The binder covered a patch of the target made of the start of a helix, the cysteine-bearing loop leading into it, a neighbouring turn between two strands, and the adjoining part of the sheet. The target was a heavy metal-associated domain-containing protein from Staphylococcus, possibly just one domain of it, and its partner was a minibinder of 92 residues.

Target sequence: MSEQKVKLMEEEMNVYRVQGFTCANCAGKFEKNVKKIPGVQDAKVNCGASKIDVYGNASVEELEKAGAFENLKVSPEKLANQTIQRVKDDT

Starting binder sequence: SPPPPASEEEIENAKLLVKMADDEIDDIRKKGDMSVEELREVYSNYKRMFDGYIAKGVDINVEYNGKTYPFKEAKKITLKDIEDLIKAAEAR

Predicted starting complex, target first:
Amino acid sequence: MSEQKVKLMEEEMNVYRVQGFTCANCAGKFEKNVKKIPGVQDAKVNCGASKIDVYGNASVEELEKAGAFENLKVSPEKLANQTIQRVKDDT
Amino acid sequence: SPPPPASEEEIENAKLLVKMADDEIDDIRKKGDMSVEELREVYSNYKRMFDGYIAKGVDINVEYNGKTYPFKEAKKITLKDIEDLIKAAEAR
């Protein structure tokens, strides 16, 4: 893995909490499914920490679809690099 | 009698568990900023998953950190590595 790739991906890396891992197959299959989502450049499941690092853009809906085979529940854990408020300036 | 031998799928999944643990622990070592509470969750989750495969009859050799171990030994080494990370975090 190149250092340039890691640097660029830090701006689009998002961490999600994933609940429901019952076995390693579930975690591995989920990671593989997330990597297939358009807009996702890479993904790394951390099944011990109950998290997935997503490099790129994917909605919670797309992530839950990727984990639907085992009814995985996905929520944002923390927005690591771009914490963008949903507050608009003209309101 | 002992439980039936684990299926080929269960064996593949157990190998994947050990690989995931190896990779996750390496990442934690590199970053060095995971909290004690998070590391305790990591420990608890891996212990539960290892115990689950052992209960299903997994008794194979797996690779962890470039070396081959029996599955039960890989559990012990993995949990000890996480324990060491917890102690390092407590010392910070």

Every structure and outcome here came from a prediction model, and none was measured at the bench.

Two binder helices faced the target. The first ran past the target's Ala24, Asn25 and Ala27, and both met the turn from Cys47 to Ala49. Charged target residues, including Arg17, Lys51 and Glu77, lay around the edge. Each trial made a change to the binder and was compared with the parent sequence, meaning the best design up to that point.

Trial 1 made the change Glu38Ser in the second helix, and predicted affinity stayed about the same. The glutamate had formed a salt bridge with the target's Lys51 while lying close to the like charge of its Glu77. Serine only grazed Lys51. Giving up an attraction and a repulsion together may have roughly balanced out, and the parent sequence kept Glu38.

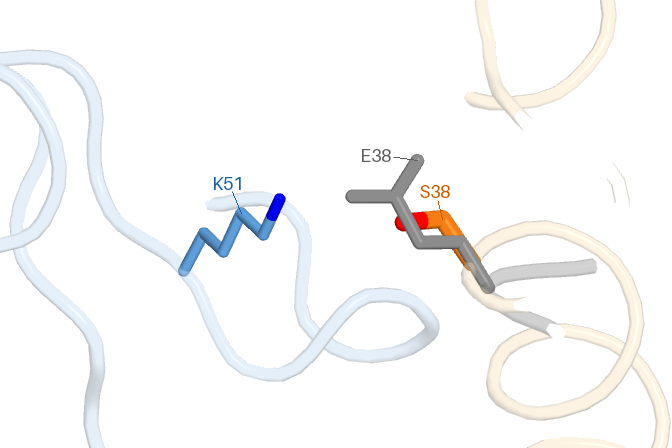
Glu38Ser beside the target's Lys51, with the old side chain in gray, the new one in orange and target residues in blue. These views use one predicted model apiece and draw its polar contacts as dashes; the text follows the consensus of the predictions, so the two can differ.

With Tyr53His in trial 2, the binder was more likely to bind, by the model. The tyrosine, in the second helix, had brushed the target's Cys23, Ala24 and Asn25, whereas histidine made no lasting contact. No new interaction accounted for the gain, though the large ring may have been slightly in the way. His53 entered the parent sequence.

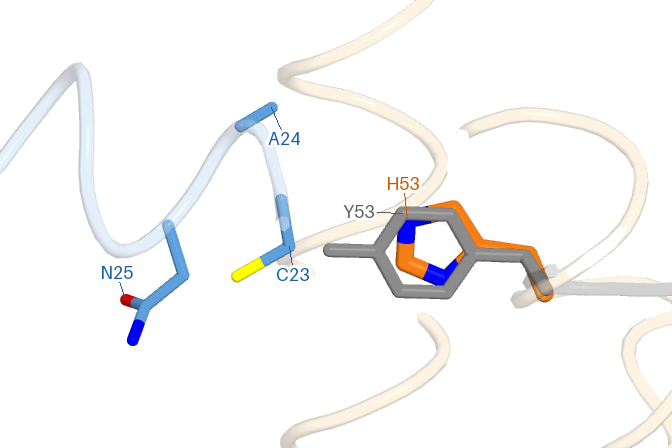
Tyr53His with the target's Cys23, Ala24 and Asn25.

Trial 3 introduced Glu24Phe in the first helix, and predicted affinity was far lower. The glutamate had rested against the target's Asn46 and Gly48 and hydrogen-bonded to the backbone of Cys47, Gly48 and Ala49. A carboxylate suits a turn that exposes backbone NH groups, but phenylalanine cannot make such bonds and merely leaned on Ala49. The binder's Met20 also lost the target's Ala24, and its Glu41 and Asn45 lost their hydrogen bonds to Ser50. A new contact between the binder's Met49 and the target's Cys47 did not compensate, and the change was dropped.

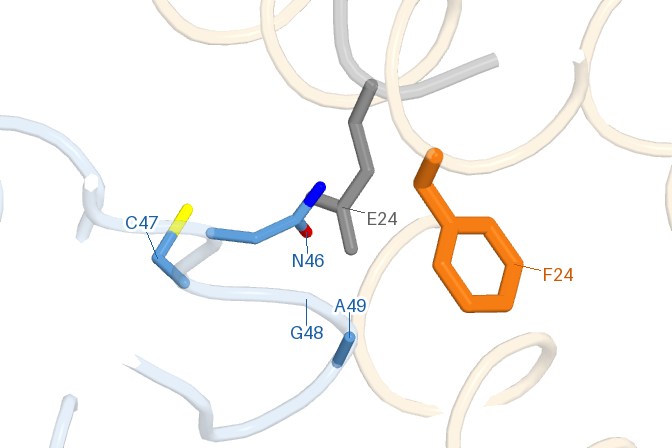
Glu24Phe at the target's Asn46, Cys47, Gly48 and Ala49.

Glu24Pro, in trial 4, left the binder much less likely to bind, by the model, which could not place it on the target with confidence. There were therefore no reliable new contacts to read. Proline lacks the carboxylate that had gripped the turn, and it also tends to disrupt a helix. Both effects probably contributed, so Glu24 stayed.

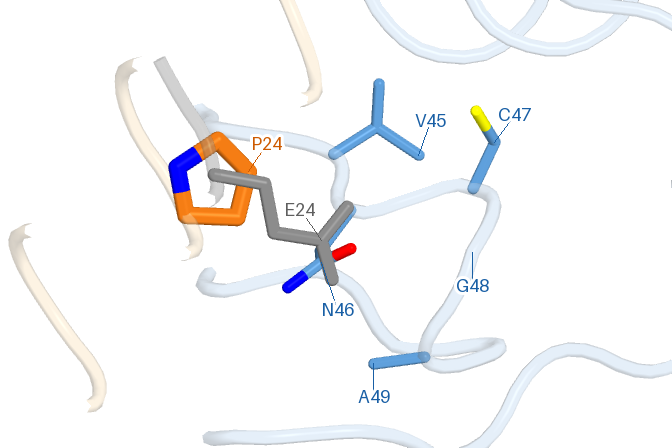
Glu24Pro with the target's stretch from Val45 to Ala49.

In trial 5, Leu16Gln in the first helix gave a lower predicted affinity. Both leucine and glutamine lay against the target's Ala24, so the contacts alone did not explain the difference. An alanine methyl group offers a polar amide nothing to bond with, and leucine was probably the better cover for it. The parent sequence retained Leu16.

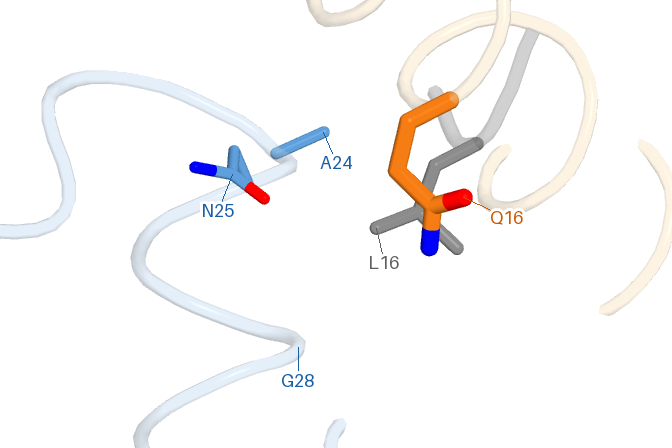
Leu16Gln near the target's Ala24, Asn25 and Gly28.

Trial 6 tested His53Leu, and predicted affinity was higher. Neither residue held a steady contact with the target, but new contacts appeared along the binder's first helix. Glu9 made a backbone hydrogen bond with the target's Asn25, while Asn13 settled against Cys23 and hydrogen-bonded to the backbone of Ala24. Leucine favors helices and may have helped the binder seat itself, an indirect effect that the contacts could only suggest. Leu53 was carried forward.

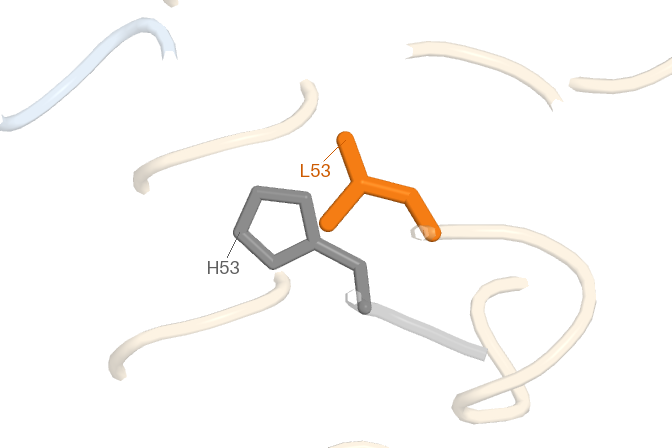
His53Leu, with no target residue near enough to be drawn.

The change in trial 7 was Ser44Ala, which left the binder about as likely to bind, by the model. This position in the second helix had no stable contact with the target as either serine or alanine. Any benefit from alanine's preference for helices did not show, and Ser44 remained.

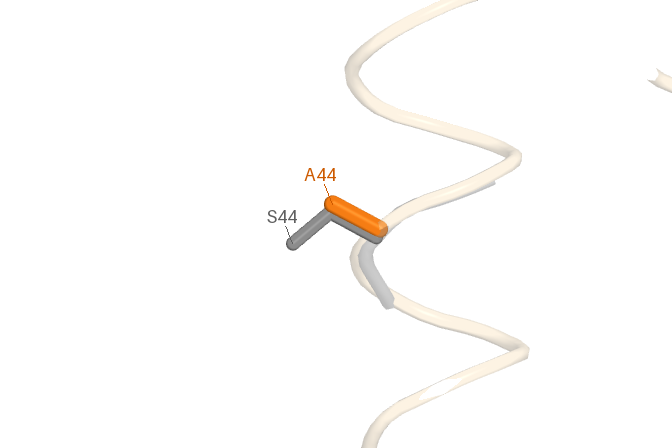
Ser44Ala, with no target residue within drawing range.

For Lys31Arg in trial 8, predicted affinity was essentially unchanged. Both side chains, on the first helix, only skimmed the target's Asp53. The swap preserved the positive charge without producing a salt bridge, which plausibly explained the lack of effect. The parent sequence kept its lysine.

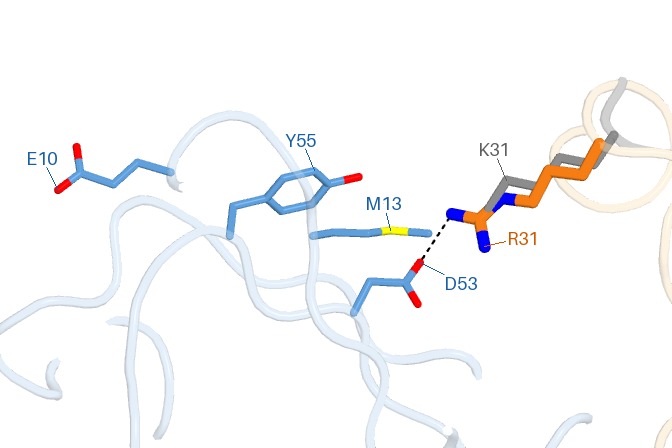
Lys31Arg with the target's Glu10, Met13, Asp53 and Tyr55.

Trial 9 moved one position back to Lys30His, and predicted affinity held roughly level. Neither lysine nor histidine engaged the target consistently, so their differences in shape and charge apparently had little to act on. The change was not adopted.

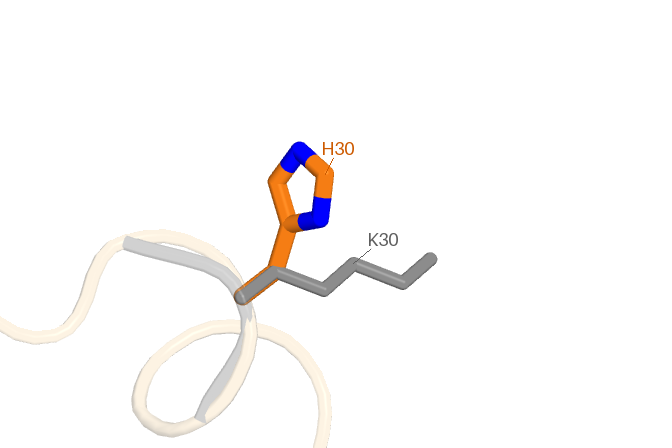
Lys30His, with the old binder laid onto the new pose and no target residue close enough to draw.

After Val42Ala in trial 10, the binder was less likely to bind, by the model. From the second helix, valine had covered the target's Gly48 and Ala49, but alanine reached only Gly48. Such small target residues leave the binder to supply the bulk for a close fit, and removing two methyl groups probably opened a gap. Val42 was kept.

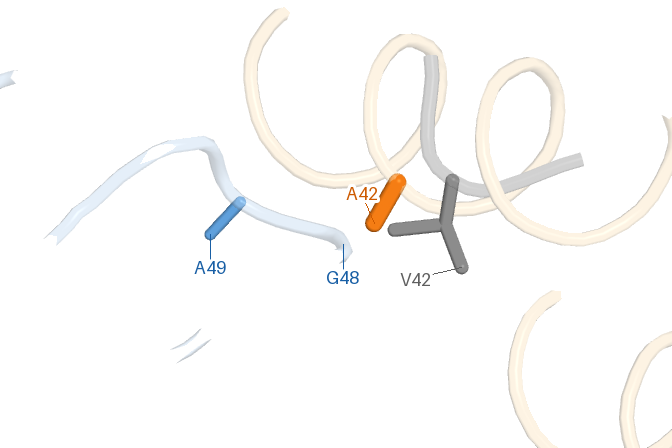
Val42Ala against the target's Gly48 and Ala49.

Trial 11 made Leu16Gly, and predicted affinity fell sharply. Leucine had sat firmly against the target's Ala24, which glycine hardly reached. The binder's Glu9 lost its backbone hydrogen bond with Asn25, and its Asn13 lost its bonds to the backbone of Ala24 and Asn25. Asn13 gained a different hydrogen bond to Asn25, and the binder's Met49 gained contact with Cys47, but these did not make up the loss. Glycine removed the nonpolar cover and may also have loosened the helix, consistent with its costing more than glutamine. Leu16 stayed.

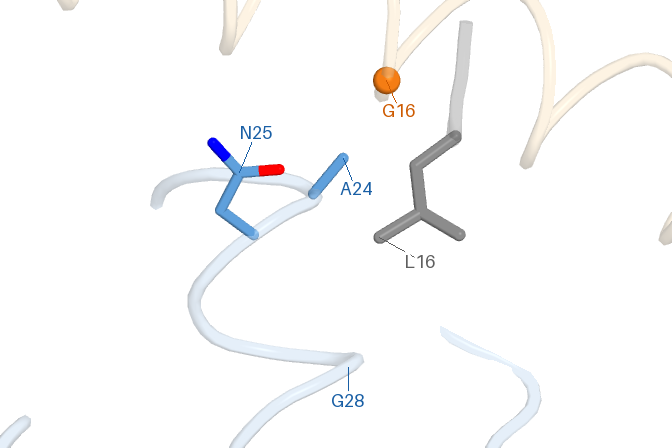
Leu16Gly near the target's Ala24, Asn25 and Gly28.

Met20Ser, the first-helix change in trial 12, made the binder far less likely to bind, by the model. Methionine had stretched across the target's Ala24, Ala27, Val45 and Cys47, a nonpolar patch joining the helix to the turn. The short, polar serine made only glancing contact with Val45 and Cys47. The binder's Leu16 also came away from Ala24, and its Glu9 lost the backbone hydrogen bond with Asn25, suggesting that methionine helped hold this stretch in place. The change was discarded.

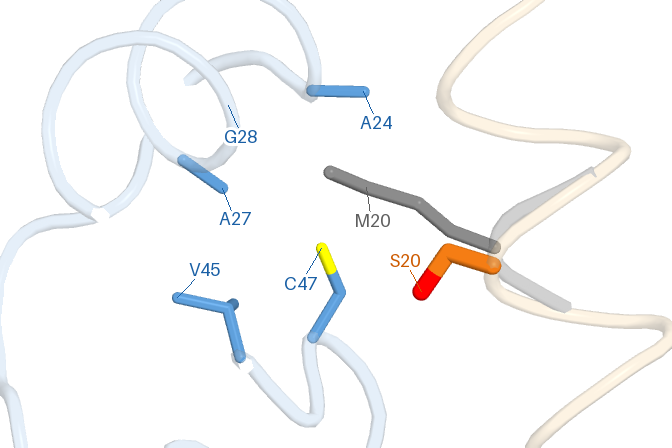
Met20Ser with the target's Ala24, Ala27, Gly28, Val45 and Cys47.

Trial 13 reversed a charge with Glu38Arg, and predicted affinity rose. Glutamate had paired with the target's Lys51 but sat near Glu77. Arginine instead formed a salt bridge with Glu77 and hydrogen-bonded to the backbone of Ala49. It also lay near the like charge of Arg17, and the binder's Glu24 lost its bond to the backbone of Cys47. Since serine had brought no gain here, the benefit probably came from arginine's new interactions and not simply from removing the acid. Arg38 joined the parent sequence.

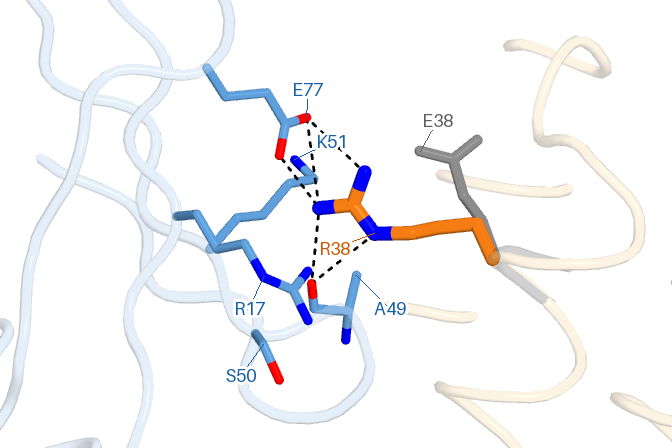
Glu38Arg among the target's Arg17, Ala49, Ser50, Lys51 and Glu77.

In trial 14, Asn45Asp in the second helix lowered predicted affinity. Asparagine had nestled against the target's Gly48 and hydrogen-bonded both to its backbone and to Ser50. Aspartate kept the packing and the bond to Ser50 but lost the backbone bond. The two are nearly the same shape, yet only asparagine has a side-chain NH₂ to donate to a backbone carbonyl, which was the likely distinction. Asn45 was retained.

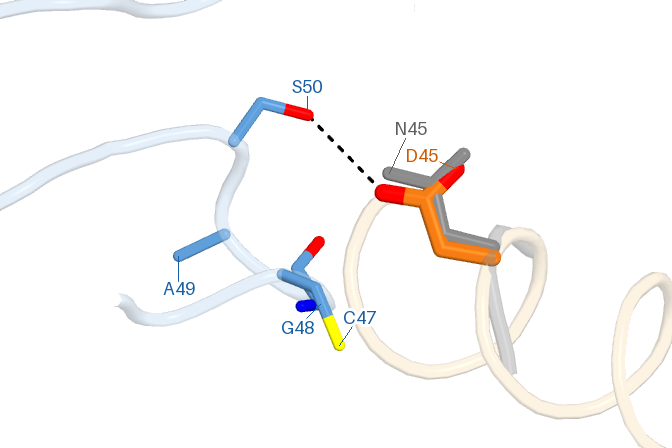
Asn45Asp beside the target's Cys47, Gly48, Ala49 and Ser50.

Trial 15 tried Met49Ser, also in the second helix, and the binder was much less likely to bind, by the model. Methionine had lain against the target's Cys23, while serine had no persistent contact. The binder's Asn45 also lost its hydrogen bond to Ser50, and its Asp27 came near the like charge of the target's Asp53. A long nonpolar side chain seemed necessary to reach the cysteine and steady the pose, so Met49 remained.

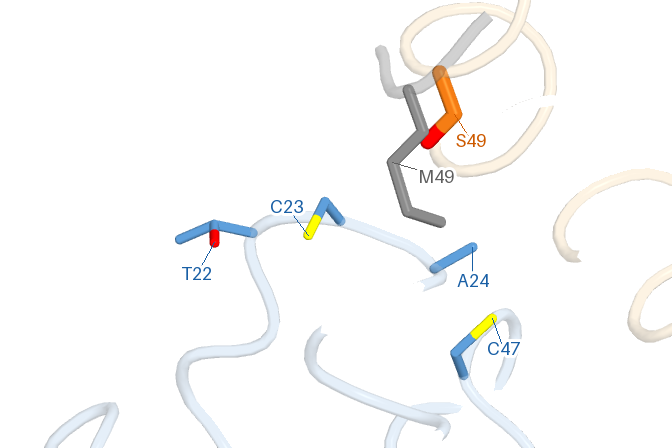
Met49Ser with the target's Thr22, Cys23, Ala24 and Cys47.

With Met20Ile in trial 16, predicted affinity was lower. Methionine had contacted the target's Ala24, Ala27 and Cys47, but isoleucine kept only Cys47, and the binder's Asp27 lost a salt bridge with Lys44. Isoleucine cost less than serine had, perhaps because it was still nonpolar, but its shorter, branched shape apparently could not span the patch. Met20 was kept.

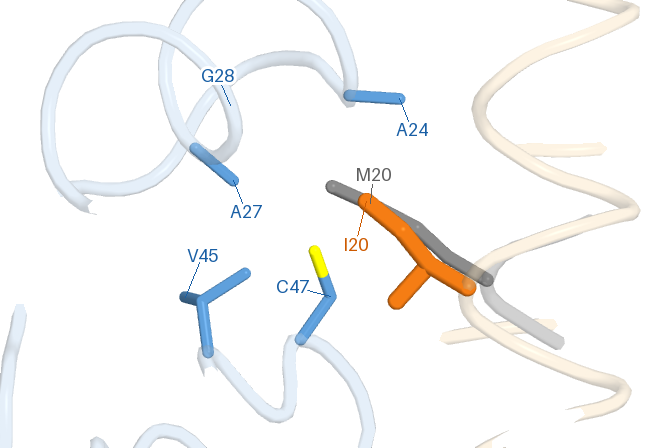
Met20Ile with the target's Ala24, Ala27, Gly28, Val45 and Cys47.

The best design overall was the one from trial 13, differing from the start by Glu38Arg + Tyr53Leu. Its predicted affinity was far higher than that of the starting binder, and the model was confident in its interface.

Final binder sequence: SPPPPASEEEIENAKLLVKMADDEIDDIRKKGDMSVERLREVYSNYKRMFDGLIAKGVDINVEYNGKTYPFKEAKKITLKDIEDLIKAAEAR

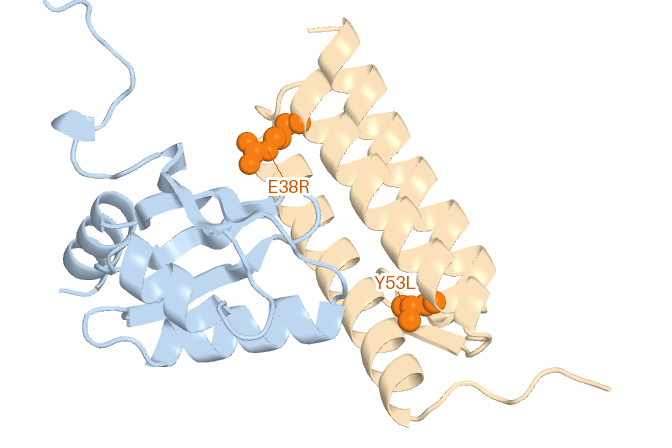
The final complex, with the target in pale blue, the binder in pale orange and the side chains that differ from the start as orange spheres.

For this target, the predictions favored nonpolar cover over the helix start and the cysteines: binder Leu16 against Ala24, a long, flexible Met20 across Ala24, Ala27 and Cys47, and Met49 reaching Cys23. At the target's turn they favored a close fit with hydrogen bonds to the backbone, supplied by the carboxylate of Glu24, the amide of Asn45 and the bulk of Val42. The binder's Asn13, Leu17, Asp27, Glu41 and Tyr46 also contacted the target, but were never varied.

At the edge, the predictions preferred arginine at binder position 38, within reach of the target's Glu77 and Ala49 backbone, and leucine over histidine or tyrosine at position 53, apparently for indirect reasons. The swaps tried at positions 30, 31 and 44 made little difference. The changes to avoid, by the model, were shortening the nonpolar side chains at 16, 20, 42 or 49, making 16, 20 or 49 polar, putting phenylalanine or proline at 24, and trading the hydrogen-bond donor at 45 for an acid.